The target was ribosomal-protein-alanine N-acetyltransferase.

Target sequence: MLADGDVVLRPIKLRDQRAWREVNRRNRDWLRPWEATIPPPTPSGPIAHRPTYRQMVRHLRSEANAGRMLPFVIEYQGRLVGQLTVAGITWGSMCSGHVGYWVDQAVAGRGVMPTAVALVVDHCFRTVGLHRIEVCIRPENGPSRRVVEKLGFREEGLRPRYLHIDGAWRDHLVFALTAEEAPDGLLNRWRRAHSRGRSSDGPRNPQNTPGNPA

Starting minibinder sequence: SAKEELFSALVKVVGSEDNARELFDMLMDIGIKAEDGIELVKTYAENIGATPEEHIRRLKAHIRFLAEFAND

Predicted structure:
Amino acid sequence: MLADGDVVLRPIKLRDQRAWREVNRRNRDWLRPWEATIPPPTPSGPIAHRPTYRQMVRHLRSEANAGRMLPFVIEYQGRLVGQLTVAGITWGSMCSGHVGYWVDQAVAGRGVMPTAVALVVDHCFRTVGLHRIEVCIRPENGPSRRVVEKLGFREEGLRPRYLHIDGAWRDHLVFALTAEEAPDGLLNRWRRAHSRGRSSDGPRNPQNTPGNPA
Amino acid sequence: SAKEELFSALVKVVGSEDNARELFDMLMDIGIKAEDGIELVKTYAENIGATPEEHIRRLKAHIRFLAEFAND
Repeated sequence: MLADGDVVLRPIKLRDQRAWREVNRRNRDWLRPWEATIPPPTPSGPIAHRPTYRQMVRHLRSEANAGRMLPFVIEYQGRLVGQLTVAGITWGSMCSGHVGYWVDQAVAGRGVMPTAVALVVDHCFRTVGLHRIEVCIRPENGPSRRVVEKLGFREEGLRPRYLHIDGAWRDHLVFALTAEEAPDGLLNRWRRAHSRGRSSDGPRNPQNTPGNPA
Repeated sequence: SAKEELFSALVKVVGSEDNARELFDMLMDIGIKAEDGIELVKTYAENIGATPEEHIRRLKAHIRFLAEFAND
């Protein structure tokens, strides 16, 4: 469990199905432009089956059991409001992973996602021992870009047609941070930025690729 | 057996039978299949720059994360 104030990251669970479905149903149109989709086997064929919640959690648990993922839910004031997954954990000469996330529009602008990202990045650097974290964001996702920019991630370039999102292969910007770039922690950086000269305009829709850590 | 293979993999990574036994027992207590445990240890063994003490600490943290699935 990772926590700061009202924001908690904990492992996703089968028992979260009802809360997860309710939040996703309310947010369907809001999240759709950023949701990972599976390309059909033919260009005009039916969309490949979407996993059920249980199939998704079983897959995430299998990857976590193998040490390749850290799948979290985001709680705000004790209520499930989103999901954040560290994925693609690769050691050797890379020691890196990437983060995908989404949050309920009802809590957008309250600093929930910046806090959640800061918590997980600090965990990745200090406890997991990773050197580098990436976040890939569609250029059109201004709110998500503001989250990573305010946290001090560097934009490293464009990956053309990198992920299948909202029915098509979509371009993504790559944002990255290394452990030496945040020696005092990202949560401390966020708190300092949030308390000094701040506005109340936290990102309104800060998600990149829900449930897709690839 | 897969359990014997898991224990051997842990000994190689943490360099101590006592520490490997502790980690093995933690993995079995959360109900992970031995085959999945072997894959976890292989993944962490790819961190060739880590000391045995770092491997122990990081594996314990990860197993505690996995234990929350067992409370589902």

All structures and binding changes here were computed by a predictive model, not measured.

The first step, L40D in the binder's third helix, gave a variant predicted to associate with the target far less readily than the starting design. Leu40 had rested against the target's Ala66. With aspartate there, the binder could not be placed reliably, leaving no new contacts to read. A likely problem was the cost of pulling a charged group out of water to sit beside a small nonpolar residue.

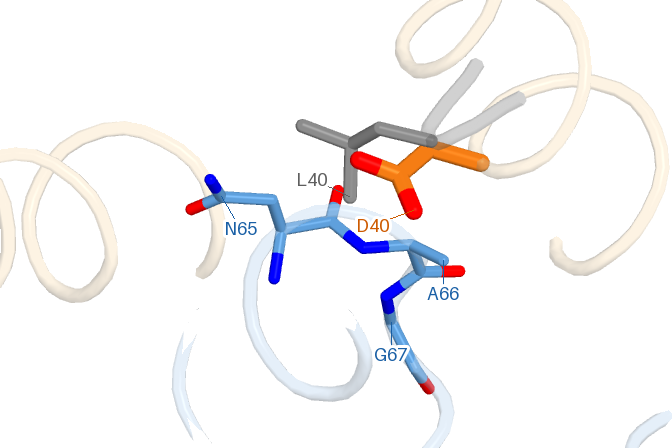
L40D near the target's Asn65, Ala66 and Gly67, with the old side chain in gray, the new one in orange and target residues in blue. These views use one predicted model apiece and draw its polar contacts as dashes; the discussion ignores those that don't recur across predictions.

With L66Y in the fourth helix, predicted binding fell far below that of the starting design. The binder's Leu66 had nestled against the target's Ala64 and Asn65, whereas the tyrosine variant had no trustworthy bound arrangement. The longer, rigid ring may not have fitted the space that leucine filled.

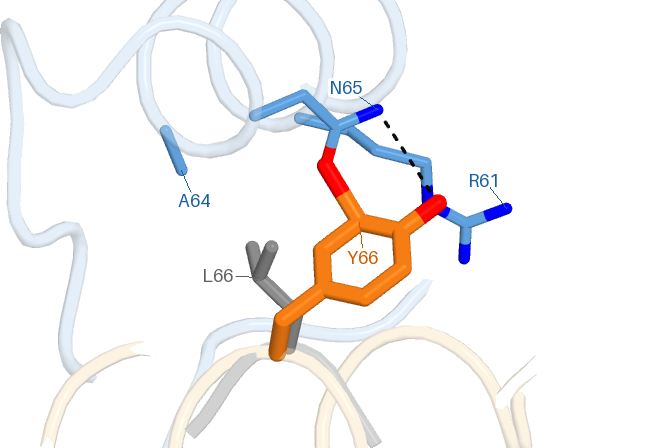
L66Y beside the target's Arg61, Ala64 and Asn65.

Carrying L66W and D72R together, the binder was expected to underperform the starting design by a wide margin. Trp66 kept the contact with the target's Ala64, left Asn65 and reached Pro11, Leu70, Pro71 and Phe72. That patch already belonged to the binder's Phe65, which lost its hold on the target's Leu70 and Pro71, while the binder's Glu68 came away from the target's Pro11.

At the binder's tail, Arg72 gave up aspartate's hydrogen bonds to the backbone of the target's Leu14 and Arg15. It gained a backbone hydrogen bond to the target's Arg61, but put positive charge near Lys13 and Arg15. Crowding and repulsion were both plausible costs, and this step could not separate them.

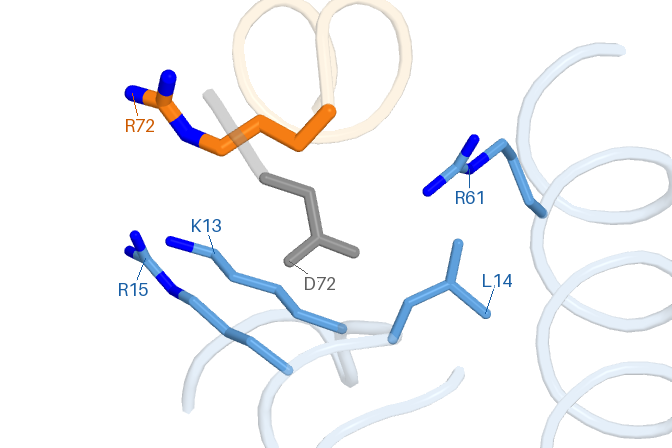
D72R among the target's Lys13, Leu14, Arg15 and Arg61.

The I32F variant was predicted to associate more readily than the starting design, and it became the best design so far. This binder loop position lay against the target's Asn65 both before and after, while the binder's Leu40 eased away from the target's Ala66. A flat ring may have covered the asparagine better, though the contacts alone did not explain the gain.

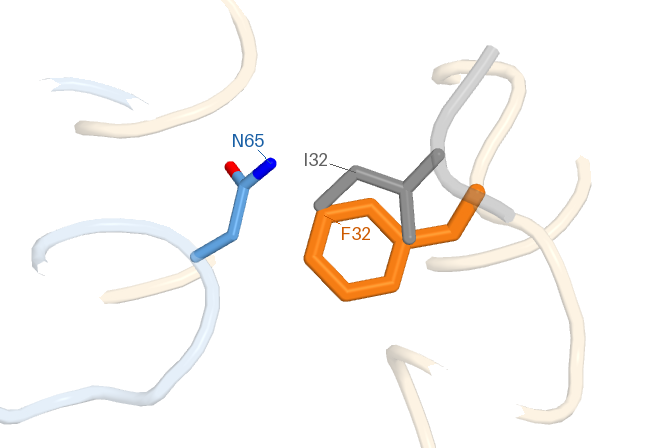
I32F next to the target's Asn65.

With R58Y and D72W added to the I32F design, modelled binding fell. In the binder's fourth helix, Tyr58 touched the target's Val128, as arginine had, and also reached Gly129. At the tail, Trp72 leaned on the target's Lys13 and Arg61 but lacked the hydrogen bonds to the backbone of Leu14 and Arg15. The binder's Phe69 also lost a backbone hydrogen bond to the target's Arg61. Removing an acid from such basic surroundings could have hurt, although either substitution might have been responsible.

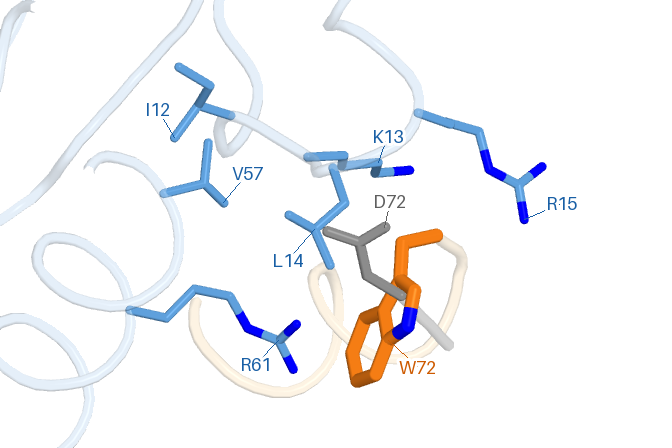
D72W with the target's Lys13, Leu14, Arg15, Arg61 and neighbouring residues.

As long as T43Y and R58I were included, the binder was expected to trail the best design so far. Thr43, in its third helix, had hydrogen bonded to the backbone of the target's Ala66 and touched Gly67. Tyrosine bonded to the backbone of the target's Ile89 instead and spread over Gly67, Arg68 and Trp91. Ile58 kept the contact with the target's Val128. Nearby, the binder's Tyr44 met the target's Trp91, and the binder's Glu39 left the target's Ala66. The broader footprint did not pay off, but the blame could not be assigned to one substitution.

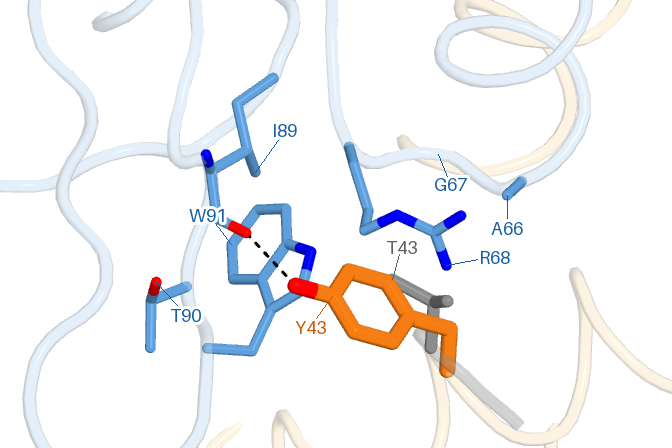
T43Y near the target's Ala66, Gly67, Arg68, Ile89 and Trp91.

A variant with T43W as its only new substitution was predicted to associate far less readily than the best design so far. Like tyrosine, tryptophan reached across the target's Gly67, Arg68 and Trp91, this time bonding to the backbone of Gly67. The binder's Arg58 gained a hydrogen bond to the backbone of the target's Val128. Once again, however, the target's Ala66 lost both its bond from the binder's Thr43 and its contact with the binder's Glu39. This suggested that a small hydroxyl side chain seated the helix better than a large ring did.

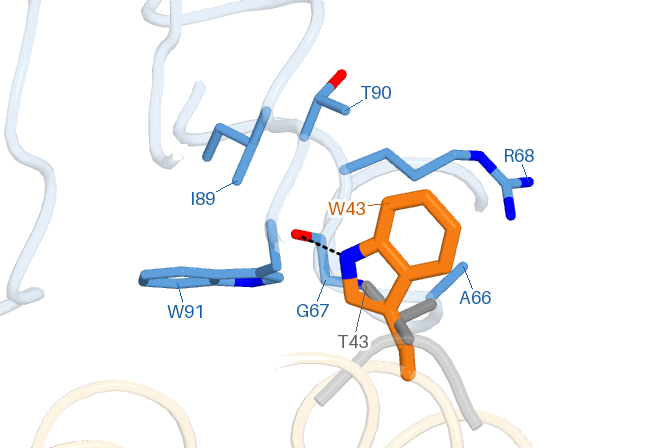
T43W near the target's Ala66, Gly67, Arg68, Ile89 and Trp91.

With E39W in place, computed binding dropped steeply against the best design so far. Glu39, also in the binder's third helix, had touched the target's Ala66 and formed a salt bridge with Arg68. Tryptophan only grazed Ala66, so it apparently surrendered both interactions without finding a surface for its ring.

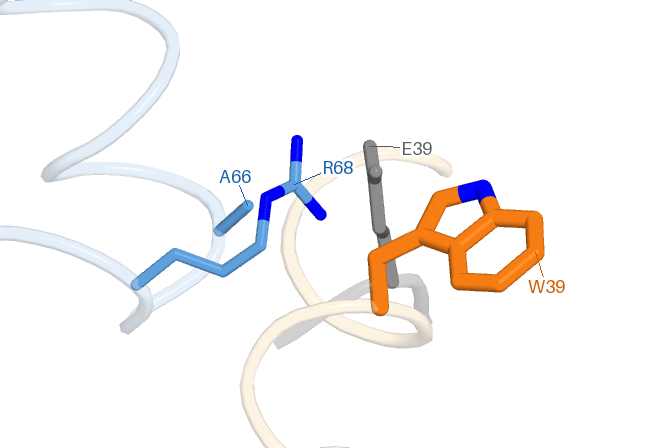
E39W beside the target's Ala66 and Arg68.

With both E39V and R58Q, the binder was expected to outbind the best design so far, and the pair was carried forward alongside I32F. Val39 stayed against the target's Ala66 without a salt bridge to Arg68, so that bridge was dispensable, at least in this combination. The tryptophan's trouble may therefore have been mostly one of fit. Gln58 traded arginine's packing against the target's Val128 for a hydrogen bond to its backbone, and the binder's Tyr44 settled against the target's Trp91. Neither substitution was tested alone, so the credit belonged to the pair.

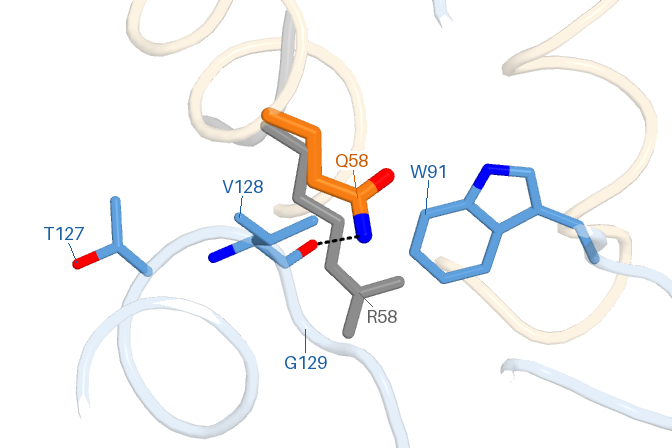
R58Q with the target's Trp91, Thr127, Val128 and Gly129.

Adding F69M gave a variant predicted to associate more readily still, and this substitution was kept too. Near the end of the binder's fourth helix, methionine touched the same target residues as phenylalanine had: Pro11, Arg61 and Ala64. The differences appeared next door. The binder's Glu68 and Asn71 gained backbone hydrogen bonds to the target's Lys13, and the binder's Asp72 drew up against the target's Arg15. A flexible side chain may have let the tail lie closer while preserving the nonpolar contact.

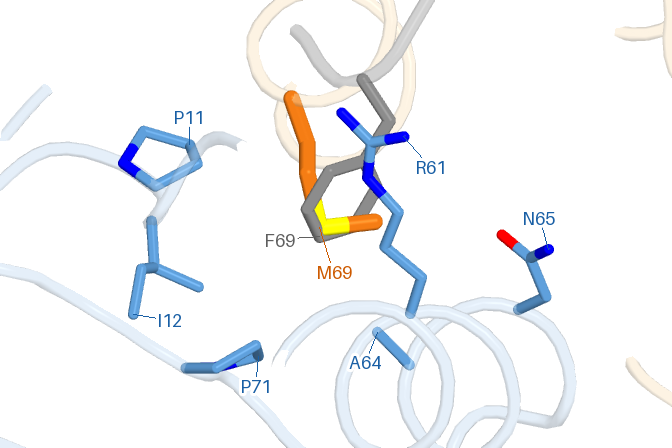
F69M among the target's Pro11, Ile12, Arg61, Ala64, Asn65 and Pro71.

When F65V and D72I were introduced into this design, predicted binding fell. The binder's Phe65 had spanned the target's Pro11, Leu70, Pro71 and Phe72, and valine reached only Pro11 and Leu70. Ile72 made just a backbone hydrogen bond to the target's Arg15, where aspartate had held a network that included salt bridges to Arg15 and Arg61. The binder's Met69 also shifted from the target's Pro11 and Ala64 to Pro71, and the binder's Glu68 lost its bond to the target's Lys13. Both substitutions thinned the interface, and either could have driven the decline.

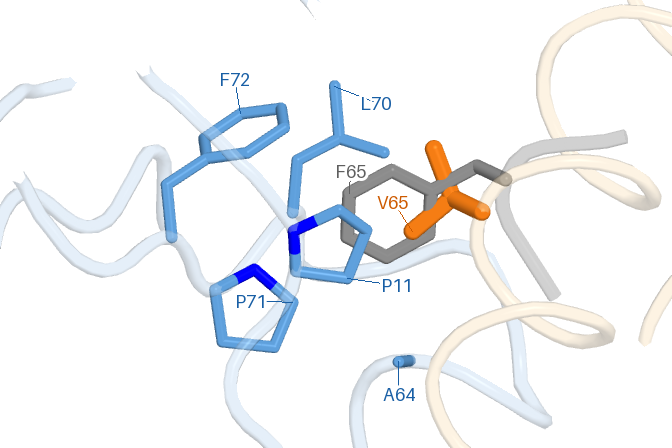
F65V facing the target's Pro11, Ala64, Leu70, Pro71 and Phe72.

With D36N included, the binder was expected to track the best design so far closely, and the substitution was not kept. Aspartate and asparagine alike only brushed the target's Asn65 from the third helix, so the charge probably had little to contribute.

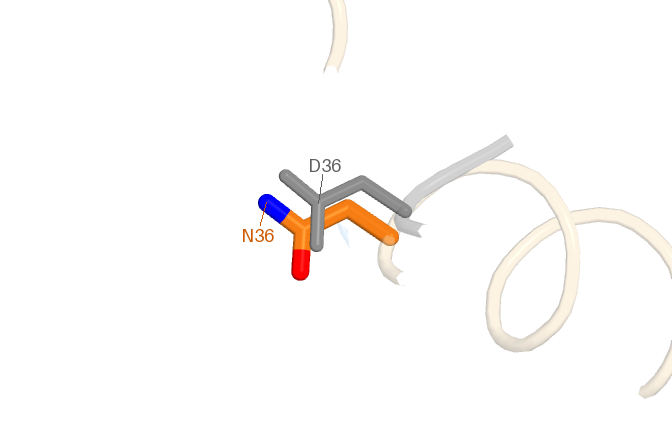
D36N, with no target residue close enough to be drawn.

The L66Q variant was predicted to associate far less readily than the best design so far. Glutamine formed hydrogen bonds to the target's Asn65 and the backbone of Ala64, yet lost leucine's packing against Ala64. The binder's Met69 also left that alanine and its His62 left the target's Gly67, although the binder's Glu68 gained contact with the target's Met1. Together with the tyrosine and tryptophan variants, this pointed to a site suited to a medium-sized nonpolar side chain, where extra hydrogen bonds were poor compensation.

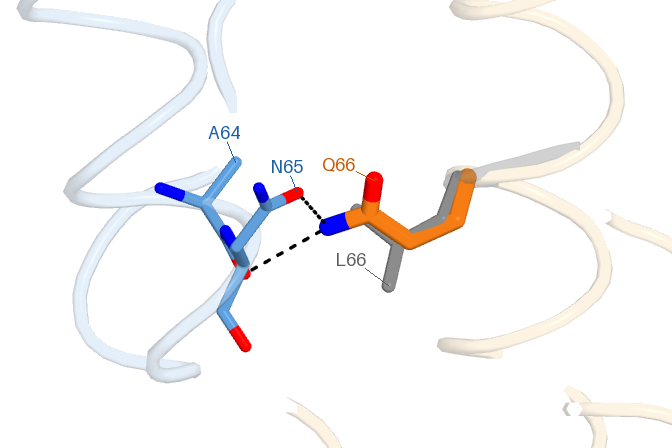
L66Q beside the target's Ala64 and Asn65.

With L40V in place, modelled binding fell below that of the best design so far. By now the binder's Leu40 only skimmed the target's Asn65, Ala66 and Gly67, and valine made firmer contact with Ala66, so the contacts did not account for the loss. Valine and aspartate both favor helices less than leucine does, which hinted that Leu40 helped support the binder's own structure.

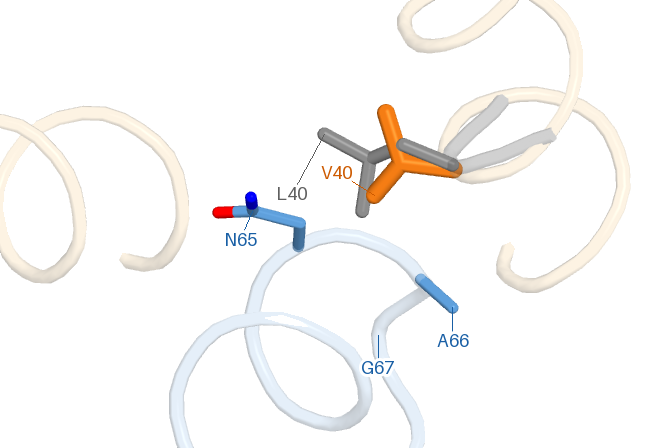
L40V near the target's Asn65, Ala66 and Gly67.

A binder carrying H62M was expected to roughly match the best design so far, which stayed unchanged. From the fourth helix, His62 had hydrogen bonded to the backbone of the target's Ala64 and touched Gly67. Methionine lay against the target's Ala64 and Leu70 instead. Elsewhere, the binder's Gln58 gained packing with the target's Val128, while the binder's Asp72 lost packing with the target's Arg15. These trades seemed to cancel out.

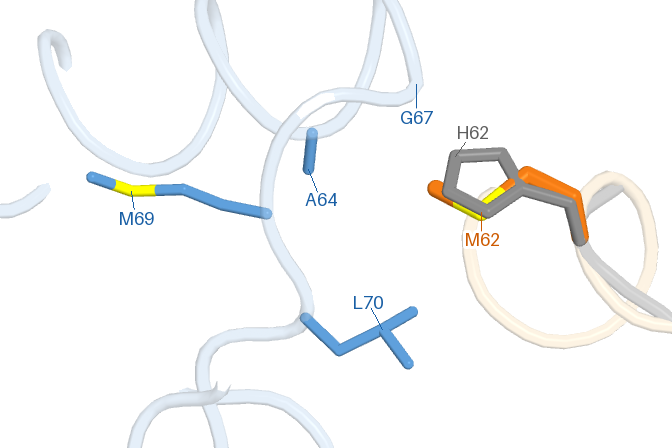
H62M among the target's Ala64, Gly67, Met69 and Leu70.

The R57H variant was predicted to associate about as readily as the best design so far and was set aside. Both side chains made only glancing contact with the target's Arg126 and Thr127, consistent with this fourth-helix position lying at the rim of the interface.

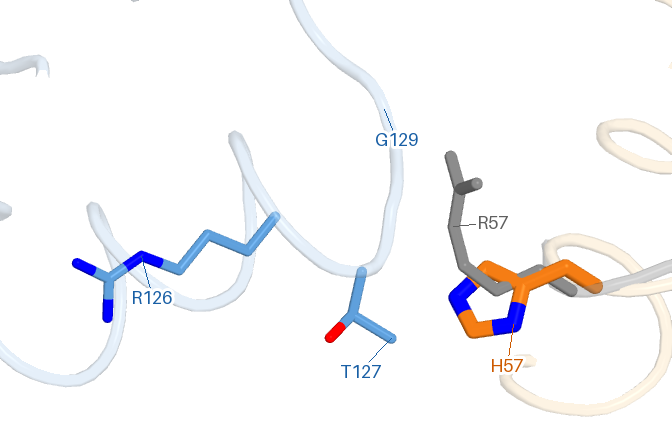
R57H near the target's Arg126, Thr127 and Gly129.

With E46R in the third helix, predicted binding stayed level, and glutamate was retained. The binder's residue 46 met the target's Gly92 through a hydrogen bond between the two backbones. That bond survived the charge reversal, which probably explained why so little changed.

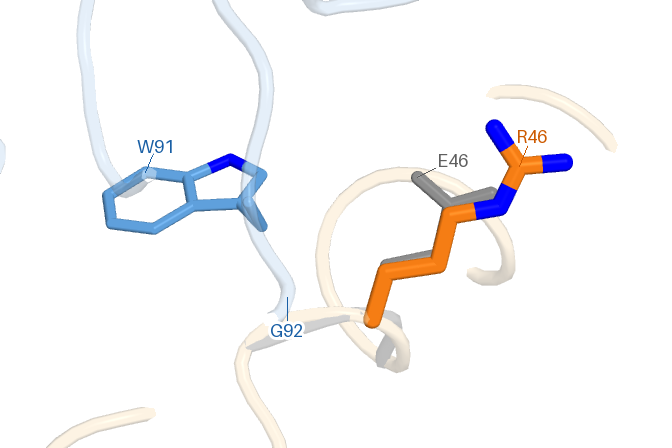
E46R beside the target's Trp91 and Gly92.

The best design overall carried I32F, E39V, R58Q and F69M. It had a confidently modelled interface and was predicted to bind far better than the starting design.

Final sequence: SAKEELFSALVKVVGSEDNARELFDMLMDIGFKAEDGIVLVKTYAENIGATPEEHIRQLKAHIRFLAEMAND

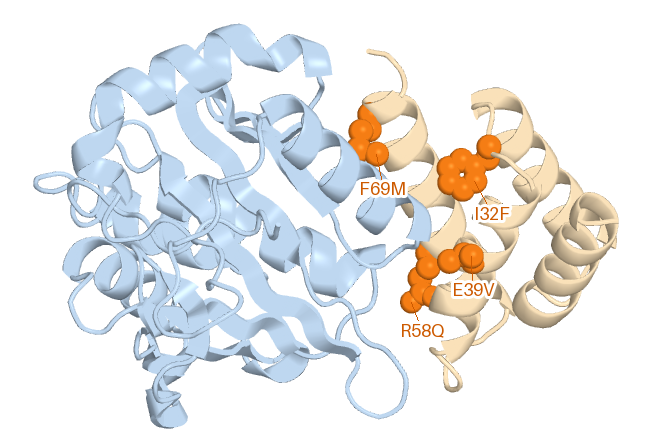
The whole final complex, with the target in pale blue, the binder in pale orange and the side chains of I32F, E39V, R58Q and F69M as orange spheres.

For this target, the predictions favored a closely fitted nonpolar face on the binder's fourth helix. That meant an aromatic ring at position 65 over the target's Pro11, Leu70, Pro71 and Phe72, leucine at 66 against the target's Ala64 and Asn65, and methionine rather than phenylalanine at 69. An acidic residue at binder position 72 appeared to suit the target's Lys13, Arg15 and Arg61, though it was only ever replaced alongside another substitution. Along the target's Asn65 to Gly67, the preferred binder residues were phenylalanine at 32, leucine at 40 and a small hydrogen-bonding threonine at 43. A compact valine at binder position 39 was favored in combination with glutamine at 58, which bonded to the backbone of the target's Val128.

Binder positions 36, 46, 57 and 62 each tolerated the one alternative tried. The predictions argued against bulky rings at 39, 43 and 66, a polar side chain at 66, aspartate or valine at 40 and, less certainly, shrinking 65 or removing the acid at 72.